# Fitting a helical minibinder to TusB

How does a binder cover an oily patch when polar and charged groups crowd around it? Burying hydrocarbon is favorable, but a polar group stripped of water needs a new partner. This site on TusB, a sulfurtransferase complex subunit from Simiduia, poses that problem to an 81-residue minibinder. All structures and outcomes here are predicted by a model, and none is measured.

Target sequence: MTTLHIVSKSLANADVQIALVTAQKKDAIVLIGDAVYALFDKSTIETKAKIFALSPDLNARGLDISTDTIQTIVELVDYAGFVKLTESHHPIVSWY

Starting binder: SRIRREIRWYKSSLAAYQHLLEYMAAGLEANPDSPEYPAEKAAYDAAKRLVKRIKRRIRRRLRRLRRLDRGEDGGDDDDDD

Modelled complex:
């Protein structure tokens, strides 16, 4: 089972933190909306799962991580890549 | 049973896609002139197609489950598709 977690609320939320901690290496987390601000507070990002962030949502907020070390643990995806993530994982769970 | 478990998984994914559609619709409405609009619209339309596919998978599994619960034979080719 390869779960995709779509997160649009704060990663400090207890339920989101439980999901991050229990997620497996083959699972994925995609940060959308205001959750992309978590890229600037690495203490909330502890997980075995691969972390993605929706680059249009970073761009809409004027956020740039091109010179930030967070790039070593997060992969940016555009809208097409986001849809591919939703197609390649099952089930999908949203945190809004 | 495996069929019931699959139905639960598809229902969870359906709820997530419905939330995603609401999120994308709000973004499209708020920023109609965005350079990202065509890509977001294409993603929205793709997500709508995925929702239709998931609903169909749930419906087929519910029909099969009802037949099994009634003790009907395993004739899975009754106009299910």
């Amino acid at each position: 089972m390869t779960t995709l977690h779509i997160v649009s609320k704060s990663l400090a939320n207890a339920d989101v933190q439980i999901a991050l901690v229990t997620a497996q290496k083959k699972d994925a987390i995609v940060l959308i909306g205001d959750a992309v601000y978590a890229l600037f507070d690495k203490s909330t990002i502890e997980t075995k799962a691969k972390i993605f962030a929706l680059s249009p949502d970073l761009n809409a907020r004027g956020l740039d991580i091109s010179t930030d070390t967070i790039q070593t643990i997060v992969e940016l995806v555009d809208y097409a890549g986001f849809v591919k993530l939703t197609e390649s994982h099952h089930p999908i769970v949203s945190w809004y | 049973s495996r069929i019931r478990r699959e139905i639960r998984w598809y229902k969870s994914s359906l709820a997530a896609y419905q939330h995603l559609l609401e999120y994308m619709a709000a973004g499209l409405e708020a920023n109609p002139d965005s350079p990202e609009y065509p890509a977001e619209k294409a993603a929205y339309d793709a997500a709508k197609r995925l929702v239709k596919r998931i609903k169909r998978r749930i419906r087929r599994r519910l029909r099969r489950l009802r037949r099994l619960d009634r003790g009907e034979d395993g004739g899975d080719d009754d106009d299910d598709d």

Each round mutates the best design so far and is judged against it. Mutated residues always belong to the binder.

## The contacts of the two helices

What happens with lysine in place of Tyr23? This first-helix tyrosine rests on the target's Ile32 and Gly33 and hydrogen-bonds to Asp57 and the Gly33 backbone. The mutation is predicted to weaken binding greatly and is dropped. No reliable complex emerges, perhaps because this version of the binder depends on the ring's contacts.

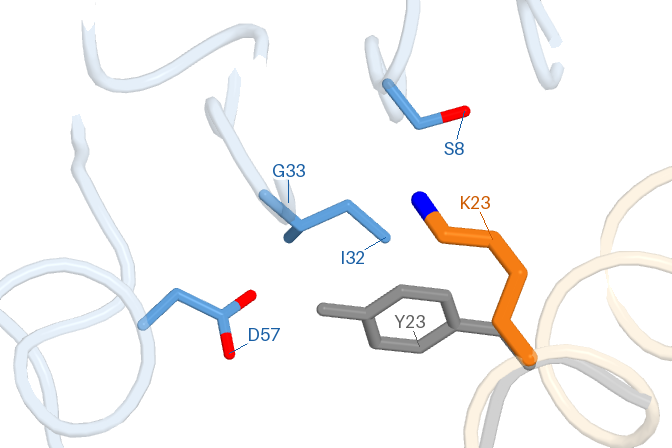
Lysine in place of Tyr23, laid onto the earlier pose near the target's Ile32, Gly33 and Asp57, with the old side chain gray, the new one orange and target residues blue. Throughout, dashed lines are the polar contacts of just the one model drawn; some don't hold up in repeat predictions, and the text doesn't count them.

How does aspartate fare in place of Glu40? On the second helix, the glutamate lies against the target's Tyr79 and hydrogen-bonds to it. The mutation is expected to hurt, so Glu40 stays. Aspartate still touches the ring, but the bond is gone and several first-helix contacts shift. The shorter reach probably matters in this setting.

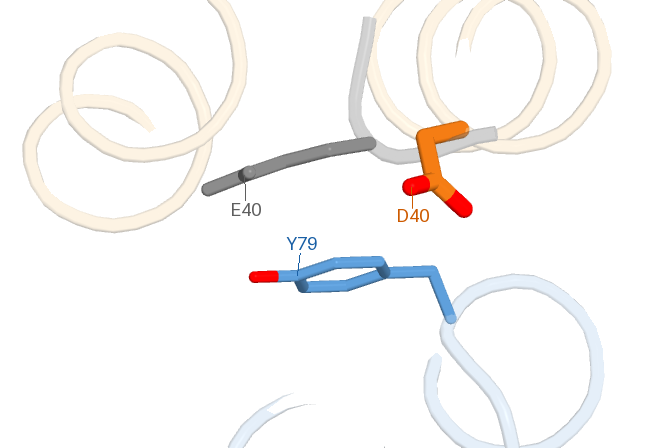
Aspartate in place of Glu40, beside the target's Tyr79.

What about glutamine in place of Ala15, together with arginine in place of Ala46? Ala15 has no lasting contact, while Ala46, on the second helix, touches the target's Val83. The pair is predicted to strengthen binding and is kept. Gln15 only grazes the target's Tyr96, while Arg46 lies along Val83 and Glu87 and forms a salt bridge with the latter. Charge pairing is a plausible reason, though neither mutation is tested alone.

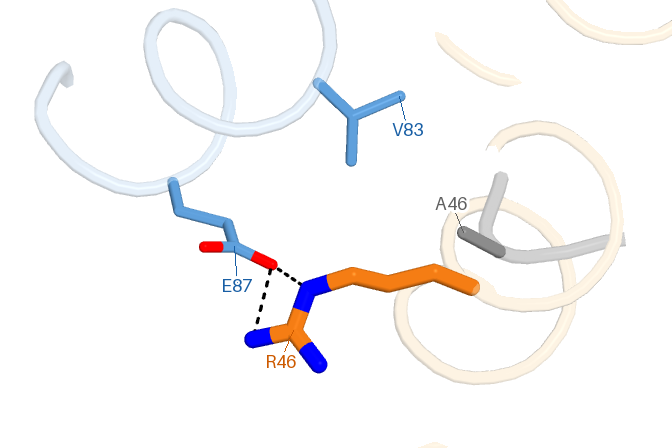
Arginine in place of Ala46, with the target's Val83 and Glu87.

## The face of the first helix

What follows from threonine in place of Trp9 and methionine in place of Ser13? Trp9 covers the target's Met1, His90 and Pro91, and Ser13 hydrogen-bonds to the backbone of its Ile92. Together the mutations are expected to hurt badly, and both are discarded. Thr9 hardly reaches the target, and Met13 sits against His90, Pro91 and Ile92 without the backbone bond. Either loss could be responsible.

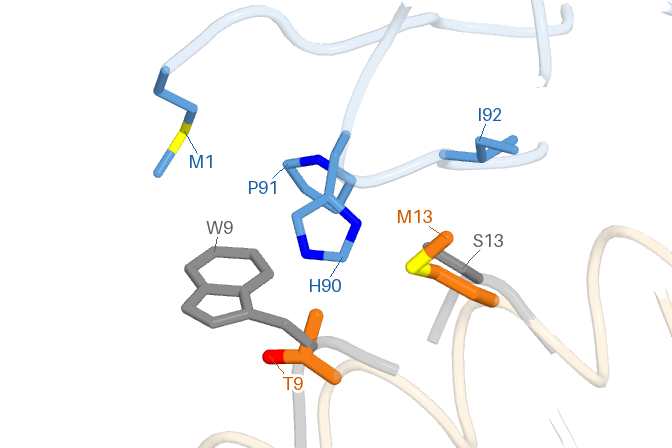
Threonine in place of Trp9 and methionine in place of Ser13, near the target's Met1, His90, Pro91 and Ile92.

How does asparagine do in place of His19? The histidine hydrogen-bonds to the target's Ser94 and leans on Tyr96. Predicted binding weakens, so His19 remains. Asparagine keeps the Tyr96 contact but forms no replacement hydrogen bond, which may explain the cost.

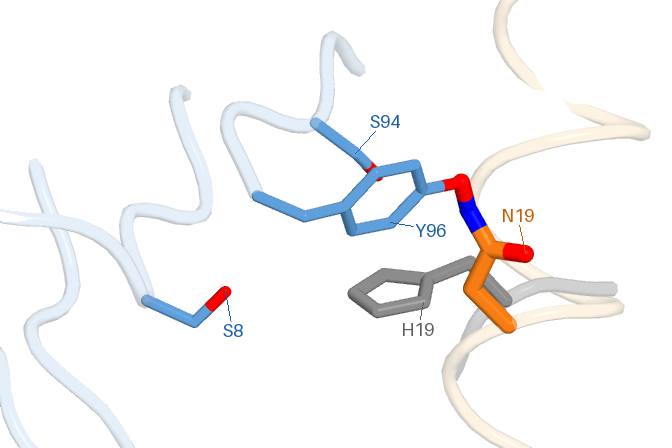
Asparagine in place of His19, near the target's Ser94 and Tyr96.

What does lysine in place of Tyr23 do with Gln15 and Arg46 present? The tyrosine now touches the target's Ile32 and Asp57 and retains its hydrogen bonds to Asp57 and the Gly33 backbone. Here the mutation is expected to help, and it is carried forward. Lys23 forms a salt bridge with Asp57 and lies against the target's Tyr79, which the binder's Leu20 now also reaches. His19 loses its bond to the target's Ser94. Perhaps the two earlier mutations steady the binder enough for it to trade a ring for a charge pair.

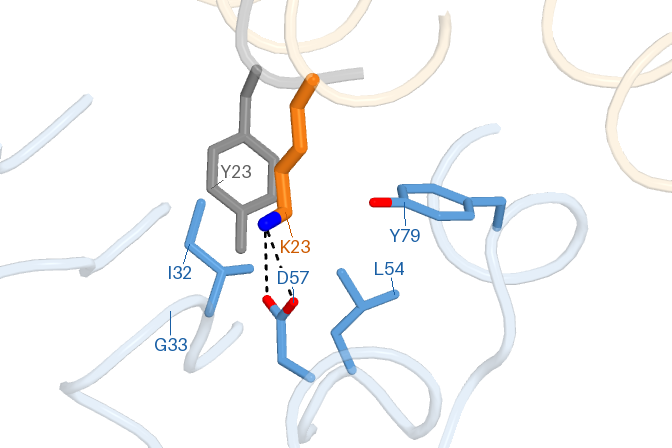
Lysine in place of Tyr23, among the target's Ile32, Gly33, Asp57 and Tyr79.

What comes of phenylalanine in place of Ala16, which rests on the target's Ile92? The mutation is predicted to weaken binding and is set aside. The ring touches the target's Ile6, Phe82, Thr86 and Ile92, but the binder's Ser13 loses its backbone bond and Met24 leaves the target's Val83. The bulk probably pushes the helix out of position.

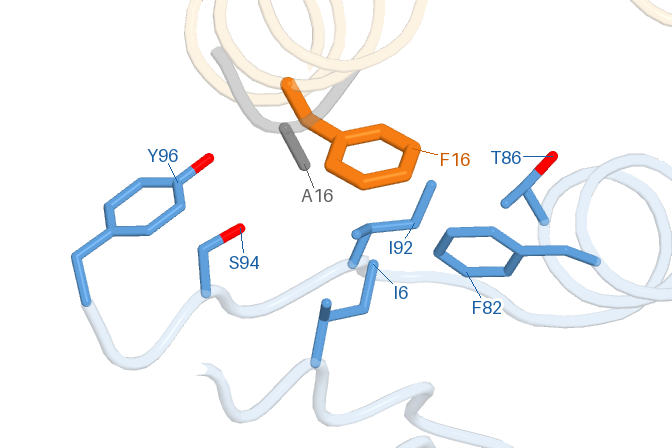
Phenylalanine in place of Ala16, with the target's Ile6, Phe82, Thr86 and Ile92.

And glutamine in place of Tyr10, whose ring lies against the target's His90? This is expected to hurt severely, so the tyrosine stays. The model finds no convincing arrangement for the complex. A flexible amide may be a poor substitute for a flat surface against histidine.

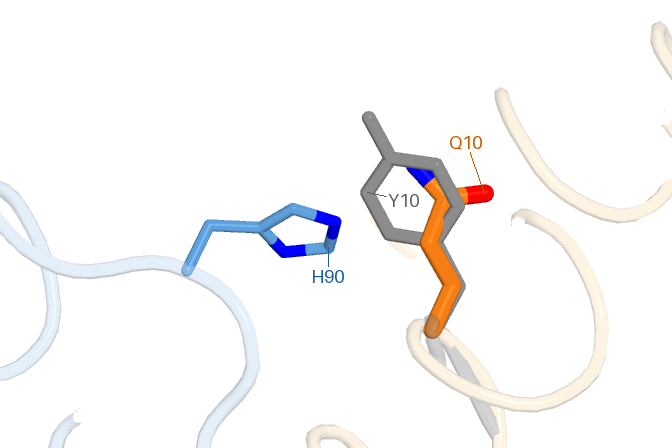
Glutamine in place of Tyr10, laid onto the earlier pose beside the target's His90.

What is the effect of asparagine in place of Ser13? The serine touches the target's Ile92 and bonds to its backbone. Predicted binding weakens sharply, and the mutation is dropped. With no trustworthy pose the cause is uncertain, but both asparagine and the earlier methionine are larger than serine, suggesting a tight space suited to a small hydroxyl.

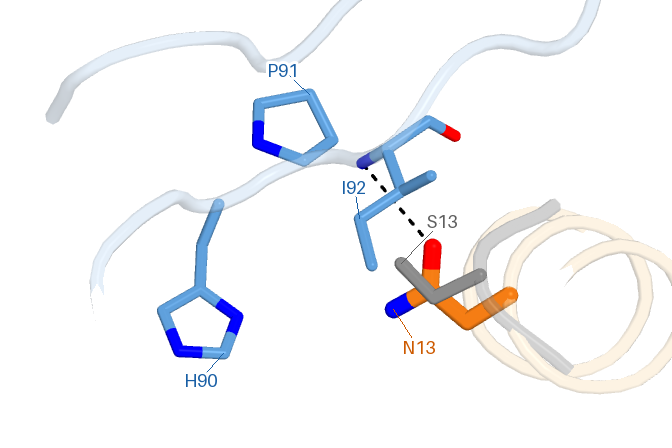
Asparagine in place of Ser13, near the target's His90, Pro91 and Ile92.

## Around the target's Tyr79, Val83 and Tyr96

What happens with tyrosine in place of Met24 and isoleucine in place of Ala43? Met24 contacts the target's Tyr79 and Val83, while Ala43, on the second helix, contacts its Ala80. The pair is expected to hurt greatly, and neither is kept. The binder has no dependable placement. Crowding against the target's helix is plausible, though it cannot be assigned to either mutation.

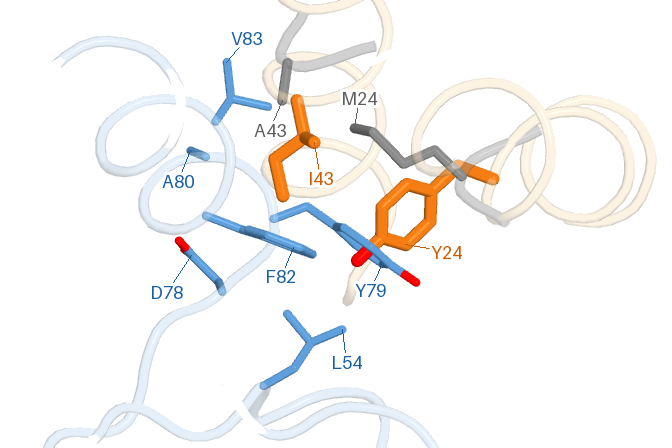
Tyrosine in place of Met24 and isoleucine in place of Ala43, laid onto the earlier pose near the target's Tyr79, Ala80 and Val83.

How does valine fare in place of His19, which now just leans on the target's Tyr96? It is predicted to weaken binding and is not adopted. Valine also touches Tyr96, but the binder's Tyr17 loses its bond to the target's Thr86 backbone. Valine's branching suits helices poorly and may shift this one.

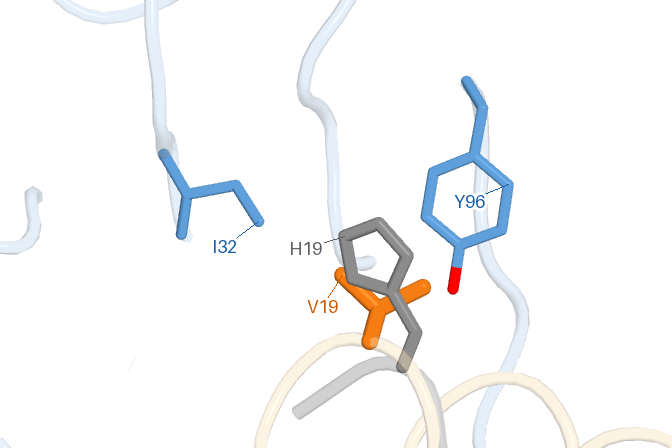
Valine in place of His19, near the target's Ile32 and Tyr96.

What about phenylalanine in place of Ala47, a second-helix residue that only brushes the target's Val83? A large loss of binding is predicted, so alanine stays. No credible complex forms, possibly because the gap is too narrow for a ring.

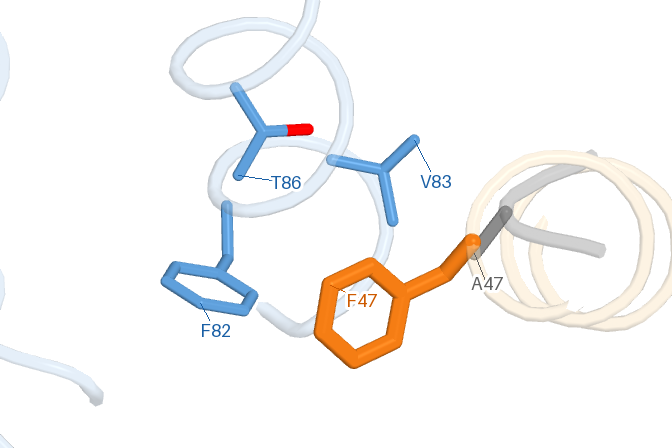
Phenylalanine in place of Ala47, near the target's Phe82, Val83 and Thr86.

What does aspartate do in place of Gly27, a first-helix residue with no persistent contact? It is predicted to strengthen binding greatly and joins the best design so far. Asp27 meets the target's Tyr79, and the binder's Ala43 gains contact with Val83 as Arg46 gives it up. Covering more of Tyr79 may help, as may replacing a flexible glycine within a helix.

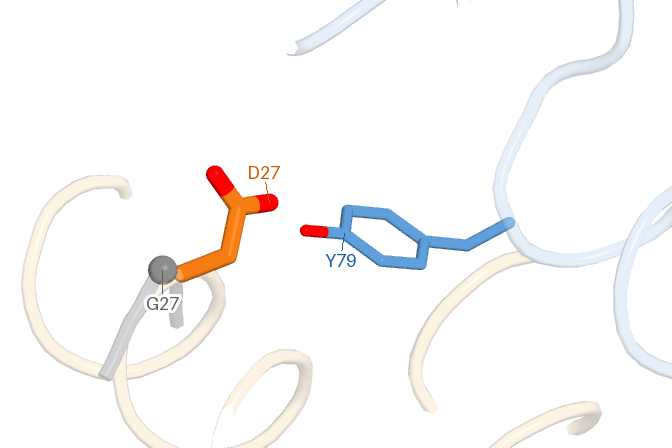
Aspartate in place of Gly27, beside the target's Tyr79.

## The rim and the flanks of the helices

Does lysine in place of Glu29 matter? This first-helix glutamate has no regular partner on the target. Predicted binding is essentially unchanged, and Glu29 stays. Lysine finds no partner either, so the reversed charge probably faces water.

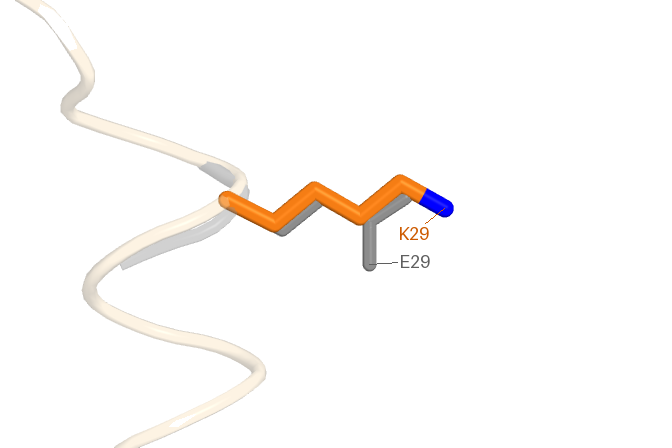
Lysine in place of Glu29, with no target residue close enough to draw.

What happens when asparagine in place of His19 is combined with aspartate in place of Glu40? His19 now both touches and hydrogen-bonds to the target's Tyr96, while Glu40 touches Tyr79 without a bond. The pair is expected to make little difference and is not kept. Both replacements preserve those contacts, which may be why they cost less than before. The binder's Lys23 and Asp27 gain bonds to Tyr79, but Asp27 nears the target's like-charged Asp57, and Met24 and Ala43 leave its Val83.

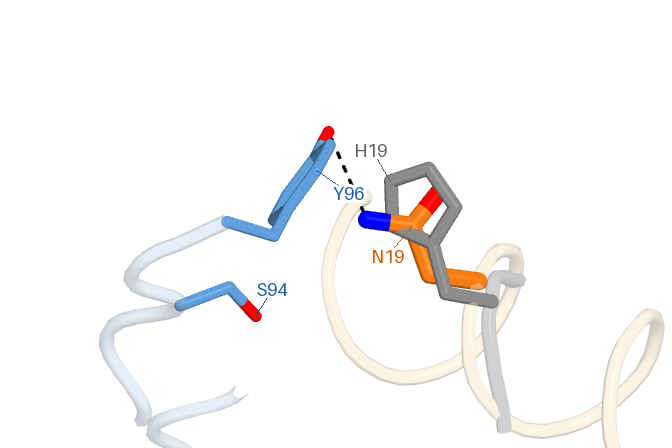
Asparagine in place of His19, near the target's Ser94 and Tyr96.

What about asparagine alone in place of His19, the partner of the target's Tyr96? Predicted binding holds steady, and histidine is retained. Asparagine reproduces both the contact and the hydrogen bond. Its earlier penalty probably reflected the Ser94 bond, which this design no longer uses.

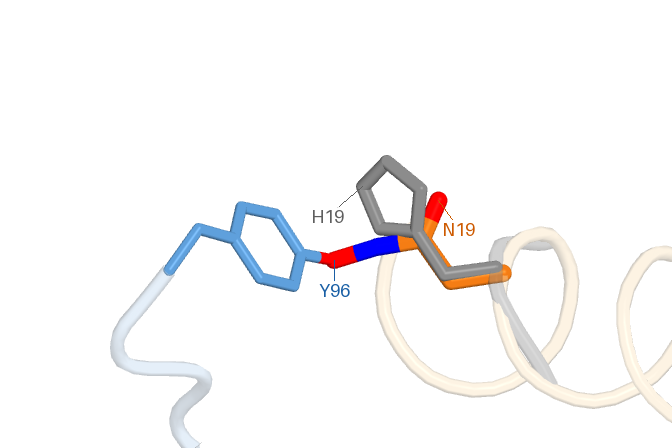
Asparagine in place of His19, beside the target's Tyr96.

Does valine in place of Ile3 change anything? This residue near the start of the first helix makes no sustained target contact. The mutation is expected neither to help nor to hurt, and Ile3 stays. Valine likewise remains out of contact, which likely explains the result.

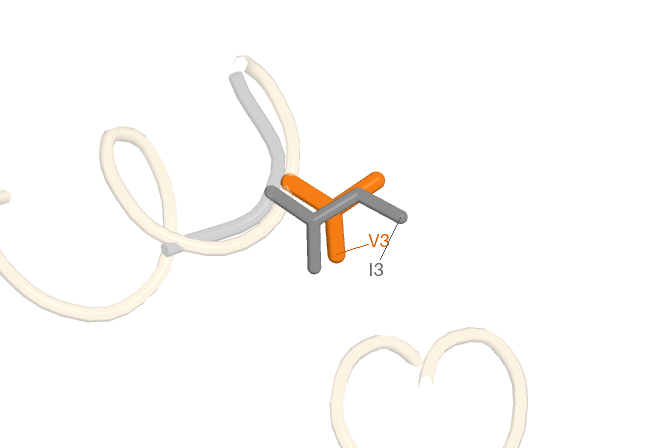
Valine in place of Ile3, with no target residue close enough to draw.

How does glycine do in place of Ala16, which still rests on the target's Ile92? Binding is predicted to stay about the same, so alanine remains. Glycine only skims the target's Ile6, Ile92 and Ser94. Taken with the phenylalanine result, this suggests that staying small matters more here than filling space.

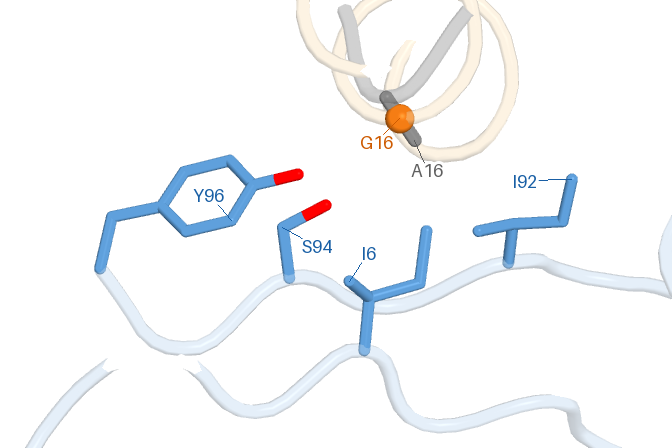
Glycine in place of Ala16, near the target's Ile6, Ile92 and Ser94.

## What TusB asks of a binder

The best design overall carries Gln15, Lys23, Asp27 and Arg46. It has a confidently modelled interface and is predicted to bind far more strongly than the starting binder.

Final binder: SRIRREIRWYKSSLQAYQHLLEKMAADLEANPDSPEYPAEKAAYDRAKRLVKRIKRRIRRRLRRLRRLDRGEDGGDDDDDD

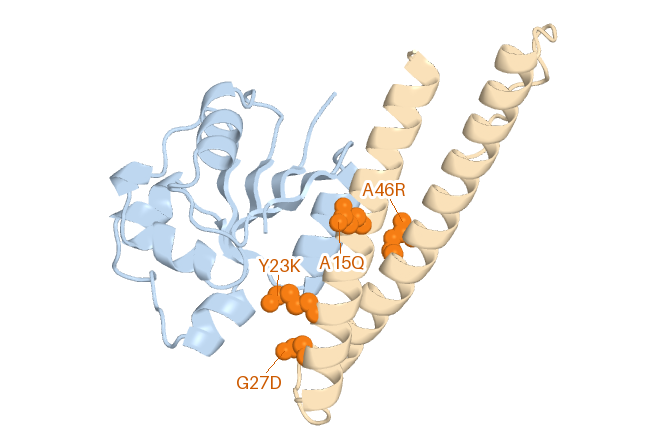
The whole final complex, with the target pale blue, the binder pale orange and side chains that differ from the start as orange spheres.

At the target's loop and neighboring strand, the predictions favor an aromatic binder residue at position 10 against His90 and serine at 13 bonded to the Ile92 backbone. The binder's Trp9 covers the target's Met1 and Pro91, and its Tyr17 bonds to Thr86, though neither is tested alone. Binder position 16 should stay small, and 19 suits histidine or, where it can bond to the target's Tyr96, asparagine.

Along the target's helices, the favored design surrounds Tyr79 with the binder's Leu20, Lys23, Met24, Asp27 and Glu40, and sets alanines 43 and 47 against Val83. Positive binder residues at 23 and 46 pair with the target's Asp57 and Glu87, although lysine at 23 is favored only once Gln15 and Arg46 are present. The predictions argue against larger side chains at binder positions 13, 16 and 47, valine at 19, and enlarging 24 and 43 together.